The target is 6-phospho-beta-glucosidase, a bacterial sugar-cleaving enzyme, though this sequence may be only one domain of it. Its binding site pairs a helix rich in positive charge with neighbouring loops and strands.

Target sequence: MQALKIAVIGGGSSYTPELIEGIIVRYEQLPVTELALVDVESGREKVEIIAALTRRMLKHKGLEQVAVSVHFTLDEAIRGASFVLTQLRVGQAGGARRR

Starting antibody, heavy chain then light chain: VH: QVQLVQSGAEVKKPGASVKVSCKASGYNFLLGLSHWVRQAPGQGLEWMGRITPFNGEAKYAPRLQDRVTMTRDTSTSTVYMELSSLRSEDTAVYYCASTNLNRFYWGQGTTVTVSS VL: DVVMTQSPLSLPVTLGQPASISCKSSQSLVDAYGDTYLNWFQQRPGQSPRRLIYQESKRDPGVPDRFSGSGSGTDFTLKISRVEAEDVGVYYCLQDQDLPYLFGQGTRLEIK

A model of the two together, with the target as the first chain:
């Protein structure tokens, strides 16, 4: 089994919990090992709140083994990522890309 | 079918260390969490800690943190619990367990006897 | 640390009759997401423990529906609607909301 890291650019977005929920629902098909949330420094408070919520969502599904990381540089967030999700300002879910 | 098979019984002297193994089969070993729980004779259950097999990260019960180490070998699908500086009160049955997606599986237990 | 207190510690029951086991925690086991992290385990004589209930009231696969769990955030109950001979053993509650995880001291269920 390979590492399956998903980076979420704009991780402090109010749409991030919906993306995380979608990933969790598909865990048996796509067993994620790490969720990396990245945002700008000015969004630190919101992305850390969303990271805490993400950890609670994982615990609800019995997936506490899934690592949740928070980043403020893109290079750290995407290093080793299998998918990179982006958030659109108009409220649409970002596209997933396989690296 | 999921199986967690533990190493055999051990007899140790106070001050020694013991290392118990737990080999997983019937599921993807690298997913989920592995736990260790012990039970002294006639006593209840005590959670000792957990390890994530994928990355080796472990978290321990504070009462045991100074003396317990949990490791894994991904090539053999095996987790280990090592307890050092053994005392007579460490005499117990030691269980491994595995959780993923709110499923919970147990090993058969390993008796460790610490005799003065 | 959260303190988990079970009562009674010994519970003799007549076959076919209901049984009820209490577990109290020193703090709420309800998280911000609304889930309650209280579990019930059964240990039959000479066997490894087996989880019966997780998240307060959810039965593990293969657990008979005569077992049910309920609670109010700090006060929890495991009920067996009709006790069978195979139910003999020790029952433990466990909180897994916060580390370290902590078991209650156990309730021994015996047939009269």
């Amino acid at each position: 089994m390979q590492a399956l890291k998903i980076a979420v650019i704009g991780g402090g977005s109010s749409y991030t919990p919906e993306l995380i929920e979608g990933i969790i629902v598909r865990y048996e098909q796509l067993p994620v090992t790490e969720l990396a949330l990245v945002d700008v420094e000015s969004g630190r408070e919101k992305v850390e709140i969303i990271a805490a919520l993400t950890r609670r969502m994982l615990k609800h599904k019995g997936l506490e083994q899934v690592a949740v990381s928070v980043h403020f540089t893109l290079d750290e967030a995407i290093r080793g990522a299998s998918f990179v999700l982006t958030q659109l300002r108009v409220g649409q879910a970002g596209g997933a890309r396989r690296r | 079918q999921v199986q967690l098979v533990q190493s055999g019984a051990e007899v140790k002297k106070p001050g020694a260390s013991v290392k118990v193994s737990c080999k997983a089969s019937g599921y993807n070993f690298l997913l989920g969490l592995s736990h260790w729980v012990r039970q002294a004779p006639g006593q209840g259950l005590e959670w000792m800690g957990r390890i994530t097999p994928f990355n080796g990260e472990a978290k321990y019960a504070p009462r045991l943190q100074d003396r317990v180490t949990m490791t894994r070998d991904t090539s053999t699908s095996t987790v280990y619990m090592e307890l050092s500086s053994l005392r007579s009160e460490d005499t117990a049955v030691y269980y491994c367990a595995s959780t993923n997606l709110n499923r919970f599986y147990w090993g058969q237990g390993t008796t460790v006897t610490v005799s003065s | 640390d959260v303190v988990m207190t079970q009562s009674p510690l010994s519970l003799p029951v007549t076959l076919g009759q209901p049984a009820s086991i209490s577990c109290k925690s020193s703090q709420s086991l309800v998280d911000a997401y609304g889930d309650t992290y209280l579990n019930w385990f059964q240990q039959r004589p000479g066997q490894s423990p087996r989880r019966l209930i997780y998240q307060e009231s959810k039965r593990d696969p293969g657990v008979p529906d005569r077992f049910s769990g309920s609670g109010s955030g700090t006060d929890f109950t495991l009920k067996i609607s009709r006790v069978e001979a195979e139910d003999v053993g020790v029952y433990y509650c466990l909180q897994d909301q916060d580390l370290p995880y902590l078991f209650g001291q156990g309730t021994r269920l015996e047939i009269k």

Residues of the antibody carry the prefix H: (heavy) or L: (light) and are numbered sequentially along each chain; target residues have no prefix. The light chain lies mainly along the helix, near Arg56, Lys59 and His60. The heavy chain covers Met1, the loop around Pro31 and the stretch from Gly62 to Gln65. Structures and outcomes alike are computed, and no experiment stands behind them.

What happens when the starting design takes H:p.Asn100Arg + L:p.Tyr33Asp? H:Asn100, in CDR-H3, hydrogen-bonds to Gln65, and L:Tyr33, in CDR-L1, rests against Leu53. The mutant is more likely to bind, by the model, and becomes the working design. L:Asp33 now forms a salt bridge with Arg56, while H:Arg100 only grazes Tyr27, Glu28 and Gly62. The new charge pair is a plausible reason, though the two swaps are not separated.

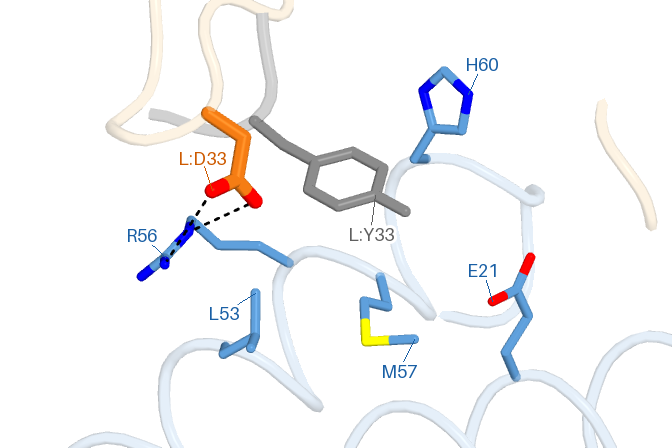
L:p.Tyr33Asp in close-up, with the old side chain gray, the new one orange and target residues, including Leu53 and Arg56, blue. These views use one predicted model apiece and draw its polar contacts as dashes; the text goes by what most predictions agree on, which may be fewer bonds.

How does the heavy chain respond to H:p.Leu31Glu + H:p.Leu101Val? H:Leu31, in CDR-H1, lies on Met1 and Pro31, and its backbone bonds to Gln65. H:Leu101, in CDR-H3, sits against Glu28 and Leu63, with a backbone-to-backbone bond to Gly62. Predicted binding is far weaker, so the working design stays. The backbone bonds survive, but H:Glu31 leaves Met1 for Tyr27, and H:Val101 meets Tyr27 instead of Glu28 and Leu63. Valine's smaller side chain may cover less of the target.

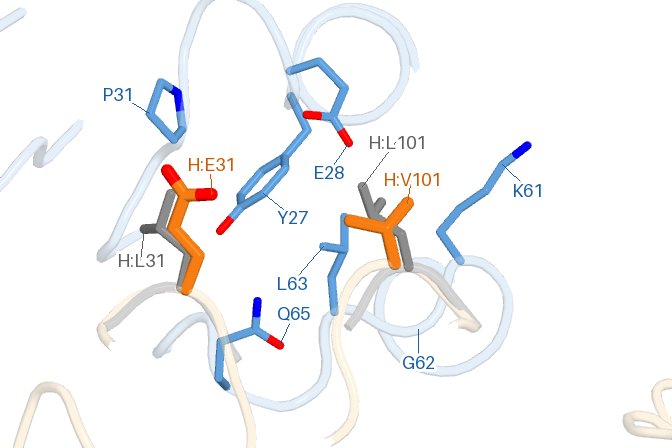
H:p.Leu101Val and H:p.Leu31Glu beside Tyr27, Glu28, Pro31 and Leu63.

Does H:p.Asn28Thr + L:p.Tyr37Phe suit the site? H:Asn28, in CDR-H1, lightly meets Met1. L:Tyr37, in CDR-L1, covers Lys59, and its side chain bonds to the backbone of His60. The mutant is predicted to impair binding severely, and the working design is kept. The model gives no dependable placement for either new residue, so the contacts leave this result unexplained.

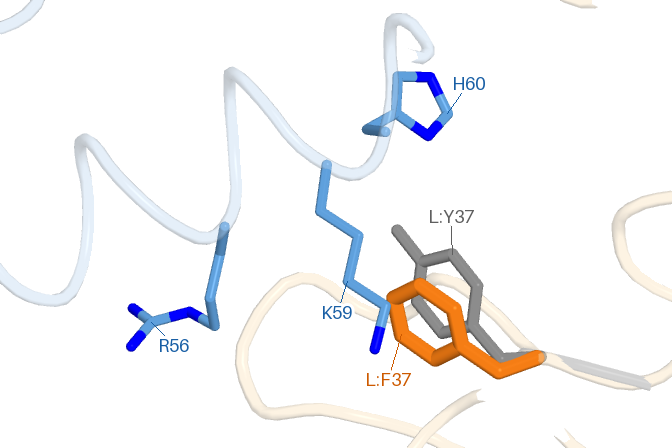
L:p.Tyr37Phe laid onto the earlier design's pose, near Arg56, Lys59 and His60.

What if H:Leu31 becomes aromatic and a light-chain lysine goes, as H:p.Leu31Tyr + L:p.Lys58Asn? H:Leu31 still covers Met1 and Pro31, with its backbone bond to Gln65; L:Lys58, in CDR-L2, brushes His60. The pair is predicted to be harmless, about level with the working design, which does not change. H:Tyr31 keeps the old contacts and adds Thr33 and a side-chain bond to the backbone of Gln2. L:Asn58 holds no steady contact, and L:Asp35 loses its bond to His60. Gains and losses may roughly cancel.

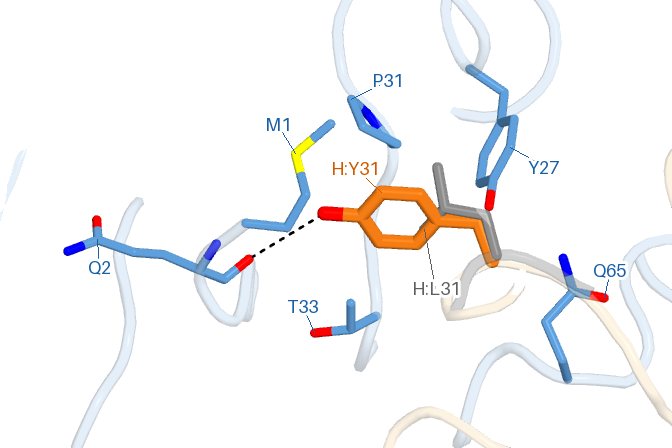
H:p.Leu31Tyr with Met1, Gln2, Pro31, Thr33 and Gln65.

Can two heavy-chain leucines give way to rings, as H:p.Leu33Tyr + H:p.Leu101Phe? H:Leu33, in CDR-H1, rests on Gln65; H:Leu101 holds Glu28, Leu63 and the backbone of Gly62. By the model, this mutant is much less likely to bind, and the working design remains. Neither ring can be placed reliably. Crowding by the larger side chains is possible, but no contact demonstrates it.

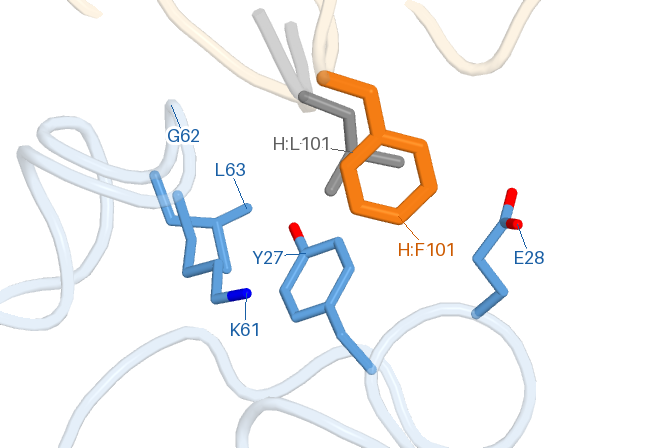
H:p.Leu101Phe laid onto the earlier design's pose, near Tyr27, Glu28, Gly62 and Leu63.

What does CDR-L1 make of L:p.Asp33Gly + L:p.Tyr37Met? L:Asp33 holds the salt bridge to Arg56, and L:Tyr37 covers Lys59 and bonds to the backbone of His60. The swaps are predicted to destabilize the complex strongly, so neither is carried forward. The new contacts cannot be read with confidence. Glycine has no charge to offer Arg56, which may be part of the loss.

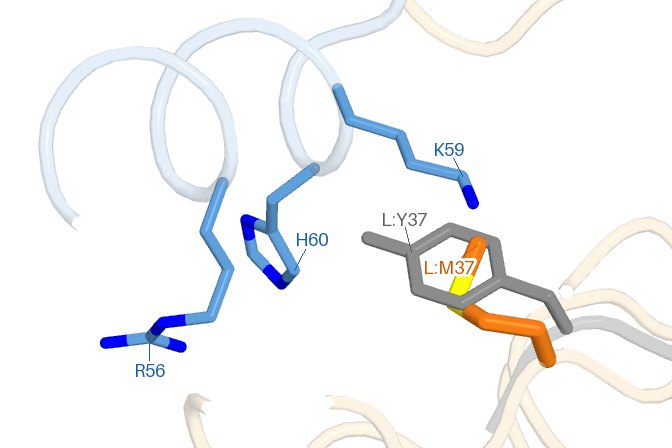
L:p.Tyr37Met beside Arg56, Lys59 and His60.

Would bulkier rings serve better, as H:p.Asn28Phe + L:p.Tyr37Trp? H:Asn28 makes its light contact with Met1, and L:Tyr37 keeps its hold on Lys59 and His60. Predicted binding is far weaker, and the working design stands. Both new side chains lack a trustworthy position, so no contact explains the drop or says which swap matters more.

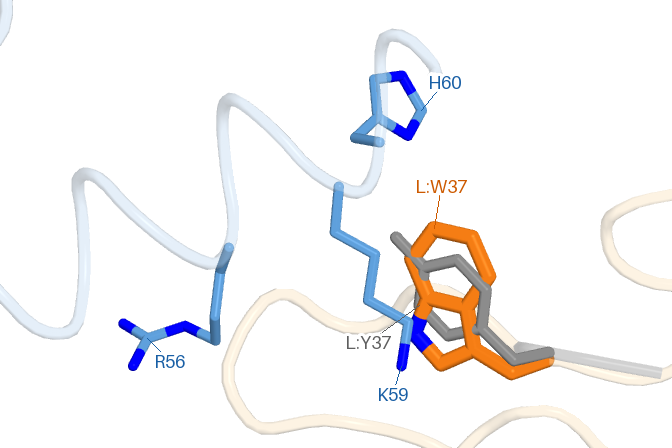
L:p.Tyr37Trp laid onto the earlier design's pose, near Arg56, Lys59 and His60.

How does CDR-H3 cope with H:p.Arg100His + H:p.Leu101Gln? H:Arg100 skims Tyr27, Glu28 and Gly62, while H:Leu101 sits on Glu28 and Leu63 and bonds to Gly62 through its backbone. The mutant is predicted to be very harmful, leaving the working design as it was. Its contacts are too uncertain to interpret. Polar glutamine may be a poorer neighbour for greasy Leu63 than leucine.

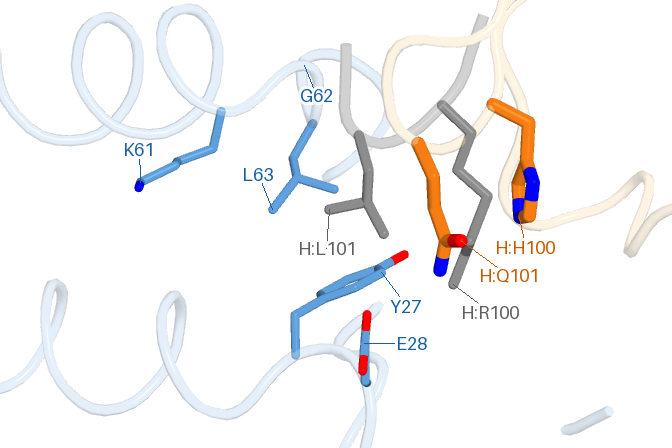
H:p.Leu101Gln and H:p.Arg100His near Tyr27, Glu28, Gly62 and Leu63.

And CDR-H1, given H:p.Leu30Phe + H:p.Leu33Pro? H:Leu30 lies against Met1, and H:Leu33 against Gln65. Binding is predicted to be severely impaired, and both swaps are dropped. The model cannot settle where either residue goes. Proline restricts the backbone, so it may disturb the loop, but the pair leaves that untested.

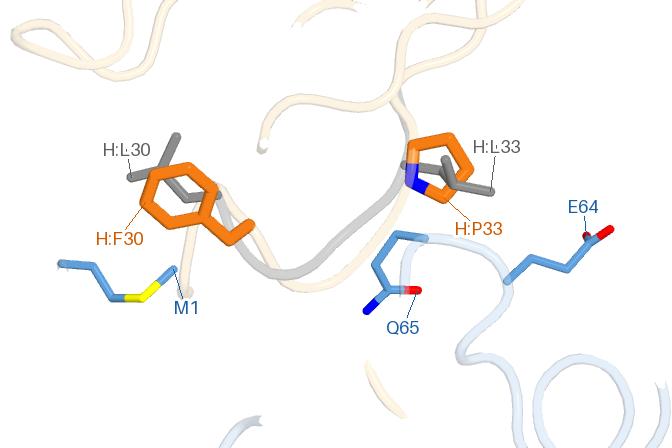
H:p.Leu30Phe and H:p.Leu33Pro laid onto the earlier design's pose, near Met1, Glu64 and Gln65.

What changes with H:p.Gly32Ser + L:p.Ala32Pro? H:Gly32, in CDR-H1, has a faint contact with Gln65; L:Ala32, in CDR-L1, rests on Arg56. The mutant is predicted to improve binding and becomes the working design. Both new residues meet the same target residues as before, so the contacts do not explain the gain. A stiffer CDR-L1 is one possibility, since proline limits flexibility.

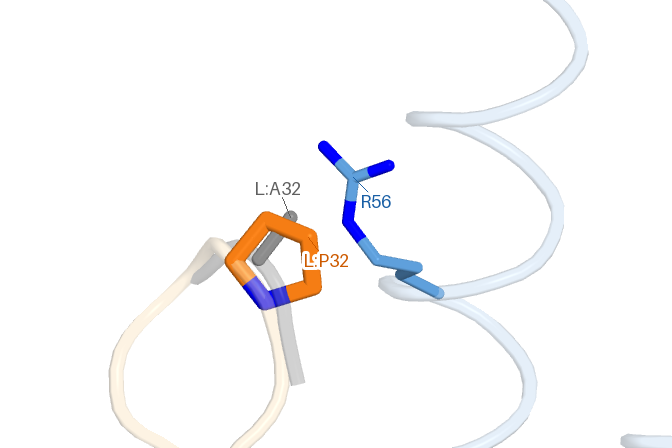
L:p.Ala32Pro beside Arg56.

What do three swaps do together, as H:p.Phe54Tyr + H:p.Asn102His + L:p.Asp60Ser? H:Phe54, in CDR-H2, lies on Met1, Ala3 and Thr33. H:Asn102, in CDR-H3, bonds to the backbone of His60, and L:Asp60, in CDR-L2, has no lasting contact. Predicted binding is stronger, and all three join the working design. H:Tyr54 gives up Met1 but hydrogen-bonds to Glu34 and reaches Ala67. H:His102 bonds to the backbones of His60 and Gly62 and covers Lys61. L:Ser60 still touches nothing steadily. The added polar contacts may help, though credit cannot be divided.

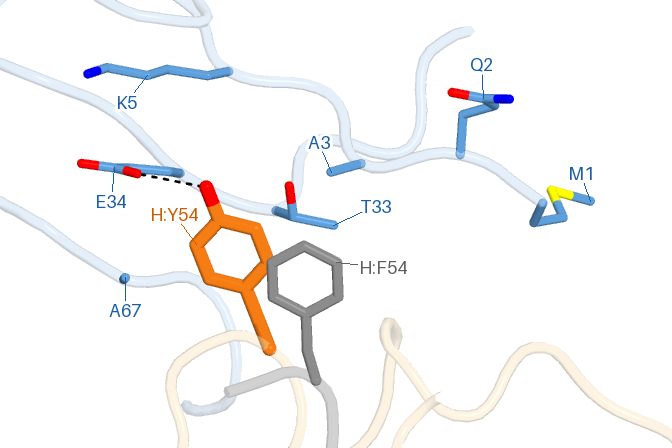
H:p.Phe54Tyr with Ala3, Thr33, Glu34 and Ala67.

Can H:p.His102Asn + L:p.Asp33Leu hold the same ground? H:His102 bonds to the backbones of His60 and Gly62, and L:Asp33 pairs with Arg56. This mutant is less likely to bind, by the model, so the working design keeps both residues. H:Asn102 has only slight contact with His60, Lys61 and Gly62. L:Leu33 spreads over Leu53, Arg56 and Met57, but without a charge it cannot form the salt bridge, a likely cost.

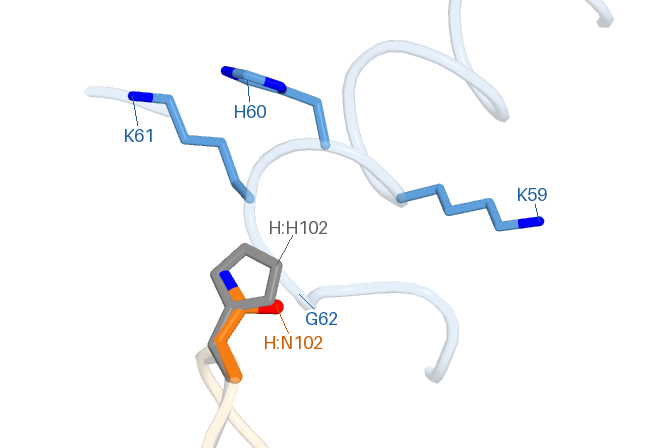
H:p.His102Asn near Lys59, His60, Lys61 and Gly62.

Does more negative charge help, as H:p.His102Asp + L:p.Pro32Asp + L:p.Tyr101Asp? H:His102 holds His60, Lys61 and Gly62, L:Pro32 rests on Arg56, and L:Tyr101, in CDR-L3, lightly meets Glu64. The trio is predicted to destabilize the complex badly, and the working design is unchanged. None of the three aspartates has a dependable position. L:Asp101 could bring like charge towards Glu64, but its share of the loss is unknown.

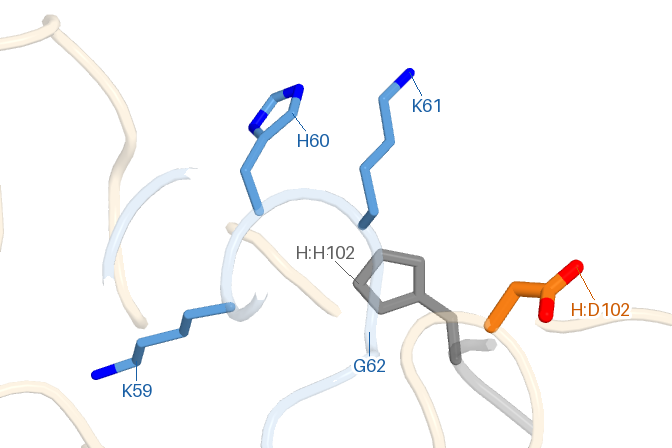
H:p.His102Asp laid onto the earlier design's pose, near Lys59, His60, Lys61 and Gly62.

What if Glu64 is offered a positive partner, in H:p.Leu33Val + L:p.Asp31Tyr + L:p.Tyr101Arg? H:Leu33 rests on Gln65, L:Asp31, in CDR-L1, grazes Arg56, and L:Tyr101 grazes Glu64. Predicted binding is much weaker; the working design stays. L:Arg101 does form a salt bridge with Glu64, L:Tyr31 covers Arg56, and H:Val33 meets Glu64 and Gln65. Yet the whole pose shifts, and L:Pro32 loses Arg56 while L:Tyr37 loses its bond to His60. Those losses may outweigh the new charge pair.

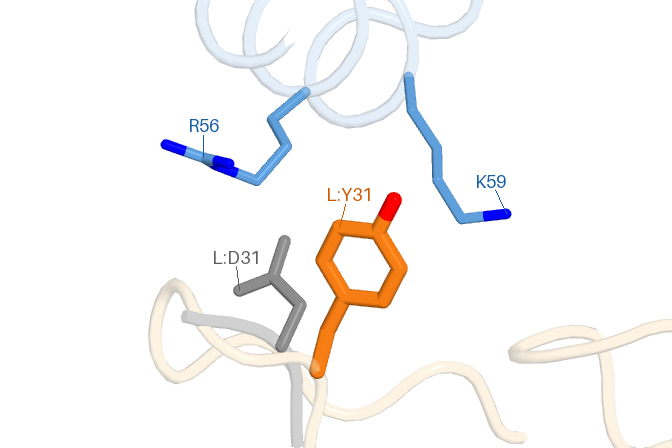
L:p.Asp31Tyr beside Arg56 and Lys59.

Is a more polar, more aromatic surface welcome, as H:p.Leu31His + H:p.Leu33Tyr + L:p.Tyr37Trp? H:Leu31 now covers Pro31, with its backbone bond to Gln65; H:Leu33 rests on Gln65, and L:Tyr37 holds Lys59 and His60. The mutant is predicted to be harmful, and nothing is carried forward. H:His31 gains Met1, Thr33 and side-chain bonds to the backbones of Gln2 and Pro31. H:Tyr33 meets Glu64 and Gln65. L:Trp37 covers Lys59 and His60 without the old bond, and L:Pro32 and L:Asp33 no longer rest on Arg56. That weaker light-chain hold may explain the drop.

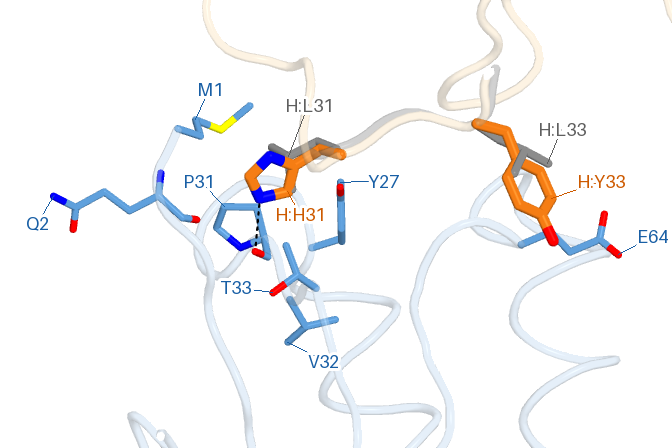
H:p.Leu31His and H:p.Leu33Tyr near Met1, Gln2, Pro31, Thr33 and Glu64.

Can CDR-L1 do with less polarity, as L:p.Asp35Val + L:p.Tyr37Phe? L:Asp35 hydrogen-bonds to His60, and L:Tyr37 covers Lys59 and bonds to the backbone of His60. Predicted binding is essentially unchanged, so the working design stays. L:Val35 still covers His60, and L:Phe37 lies on Lys59 and His60. L:Asp31 gains a bond to His60, which may make up for part of what is lost.

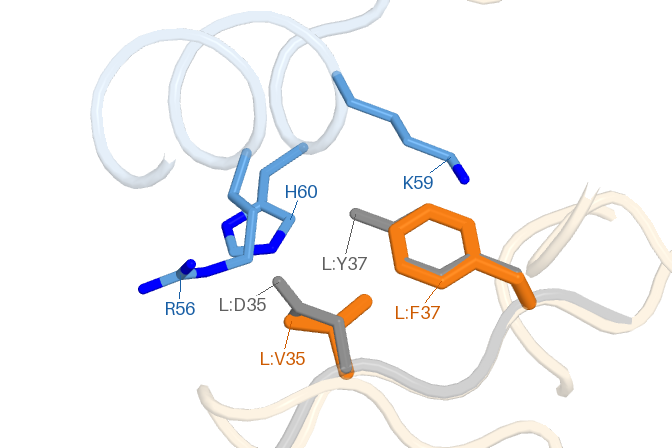
L:p.Tyr37Phe and L:p.Asp35Val beside Arg56, Lys59 and His60.

The overall best is therefore the working design that gained H:Tyr54, H:His102 and L:Ser60, on top of H:Ser32, H:Arg100, L:Pro32 and L:Asp33. Its predicted binding is far stronger than the starting design's.

Final antibody, heavy chain then light chain: VH: QVQLVQSGAEVKKPGASVKVSCKASGYNFLLSLSHWVRQAPGQGLEWMGRITPYNGEAKYAPRLQDRVTMTRDTSTSTVYMELSSLRSEDTAVYYCASTRLHRFYWGQGTTVTVSS VL: DVVMTQSPLSLPVTLGQPASISCKSSQSLVDPDGDTYLNWFQQRPGQSPRRLIYQESKRSPGVPDRFSGSGSGTDFTLKISRVEAEDVGVYYCLQDQDLPYLFGQGTRLEIK

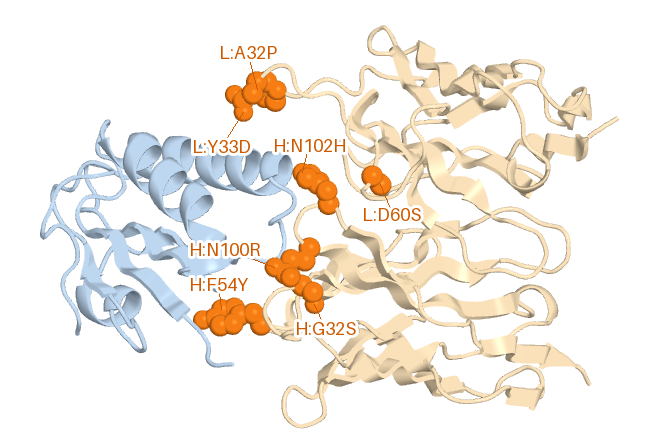
The whole final complex, with the target pale blue, the antibody pale orange and the side chains that differ from the start as orange spheres.

What does this target want from a binder? The predictions favor a negative side chain at L:33 to pair with Arg56; glycine and leucine there both come with losses, though never alone. They favor leucine at H:101, against Leu63 and Gly62, and at H:33, on Gln65: every replacement tried at either position sits in a weaker mutant, always with company. Tyrosine at H:54, reaching Glu34, and histidine at H:102, over His60 to Gly62, belong to the best design, as does proline at L:32 on Arg56. H:Arg50 pairs with Glu64 throughout the final interface, but no swap tests it.

Some places look more forgiving. H:31 accepts tyrosine in one neutral mutant, while glutamate and histidine appear in weaker ones. L:37 favors an aromatic ring over Lys59; phenylalanine is neutral beside L:Val35 but fails beside H:Thr28, so its partners matter. The predictions advise against aspartate at H:102, L:32 and L:101 together, and against counting on one new salt bridge to Glu64 if the rest of the pose must move.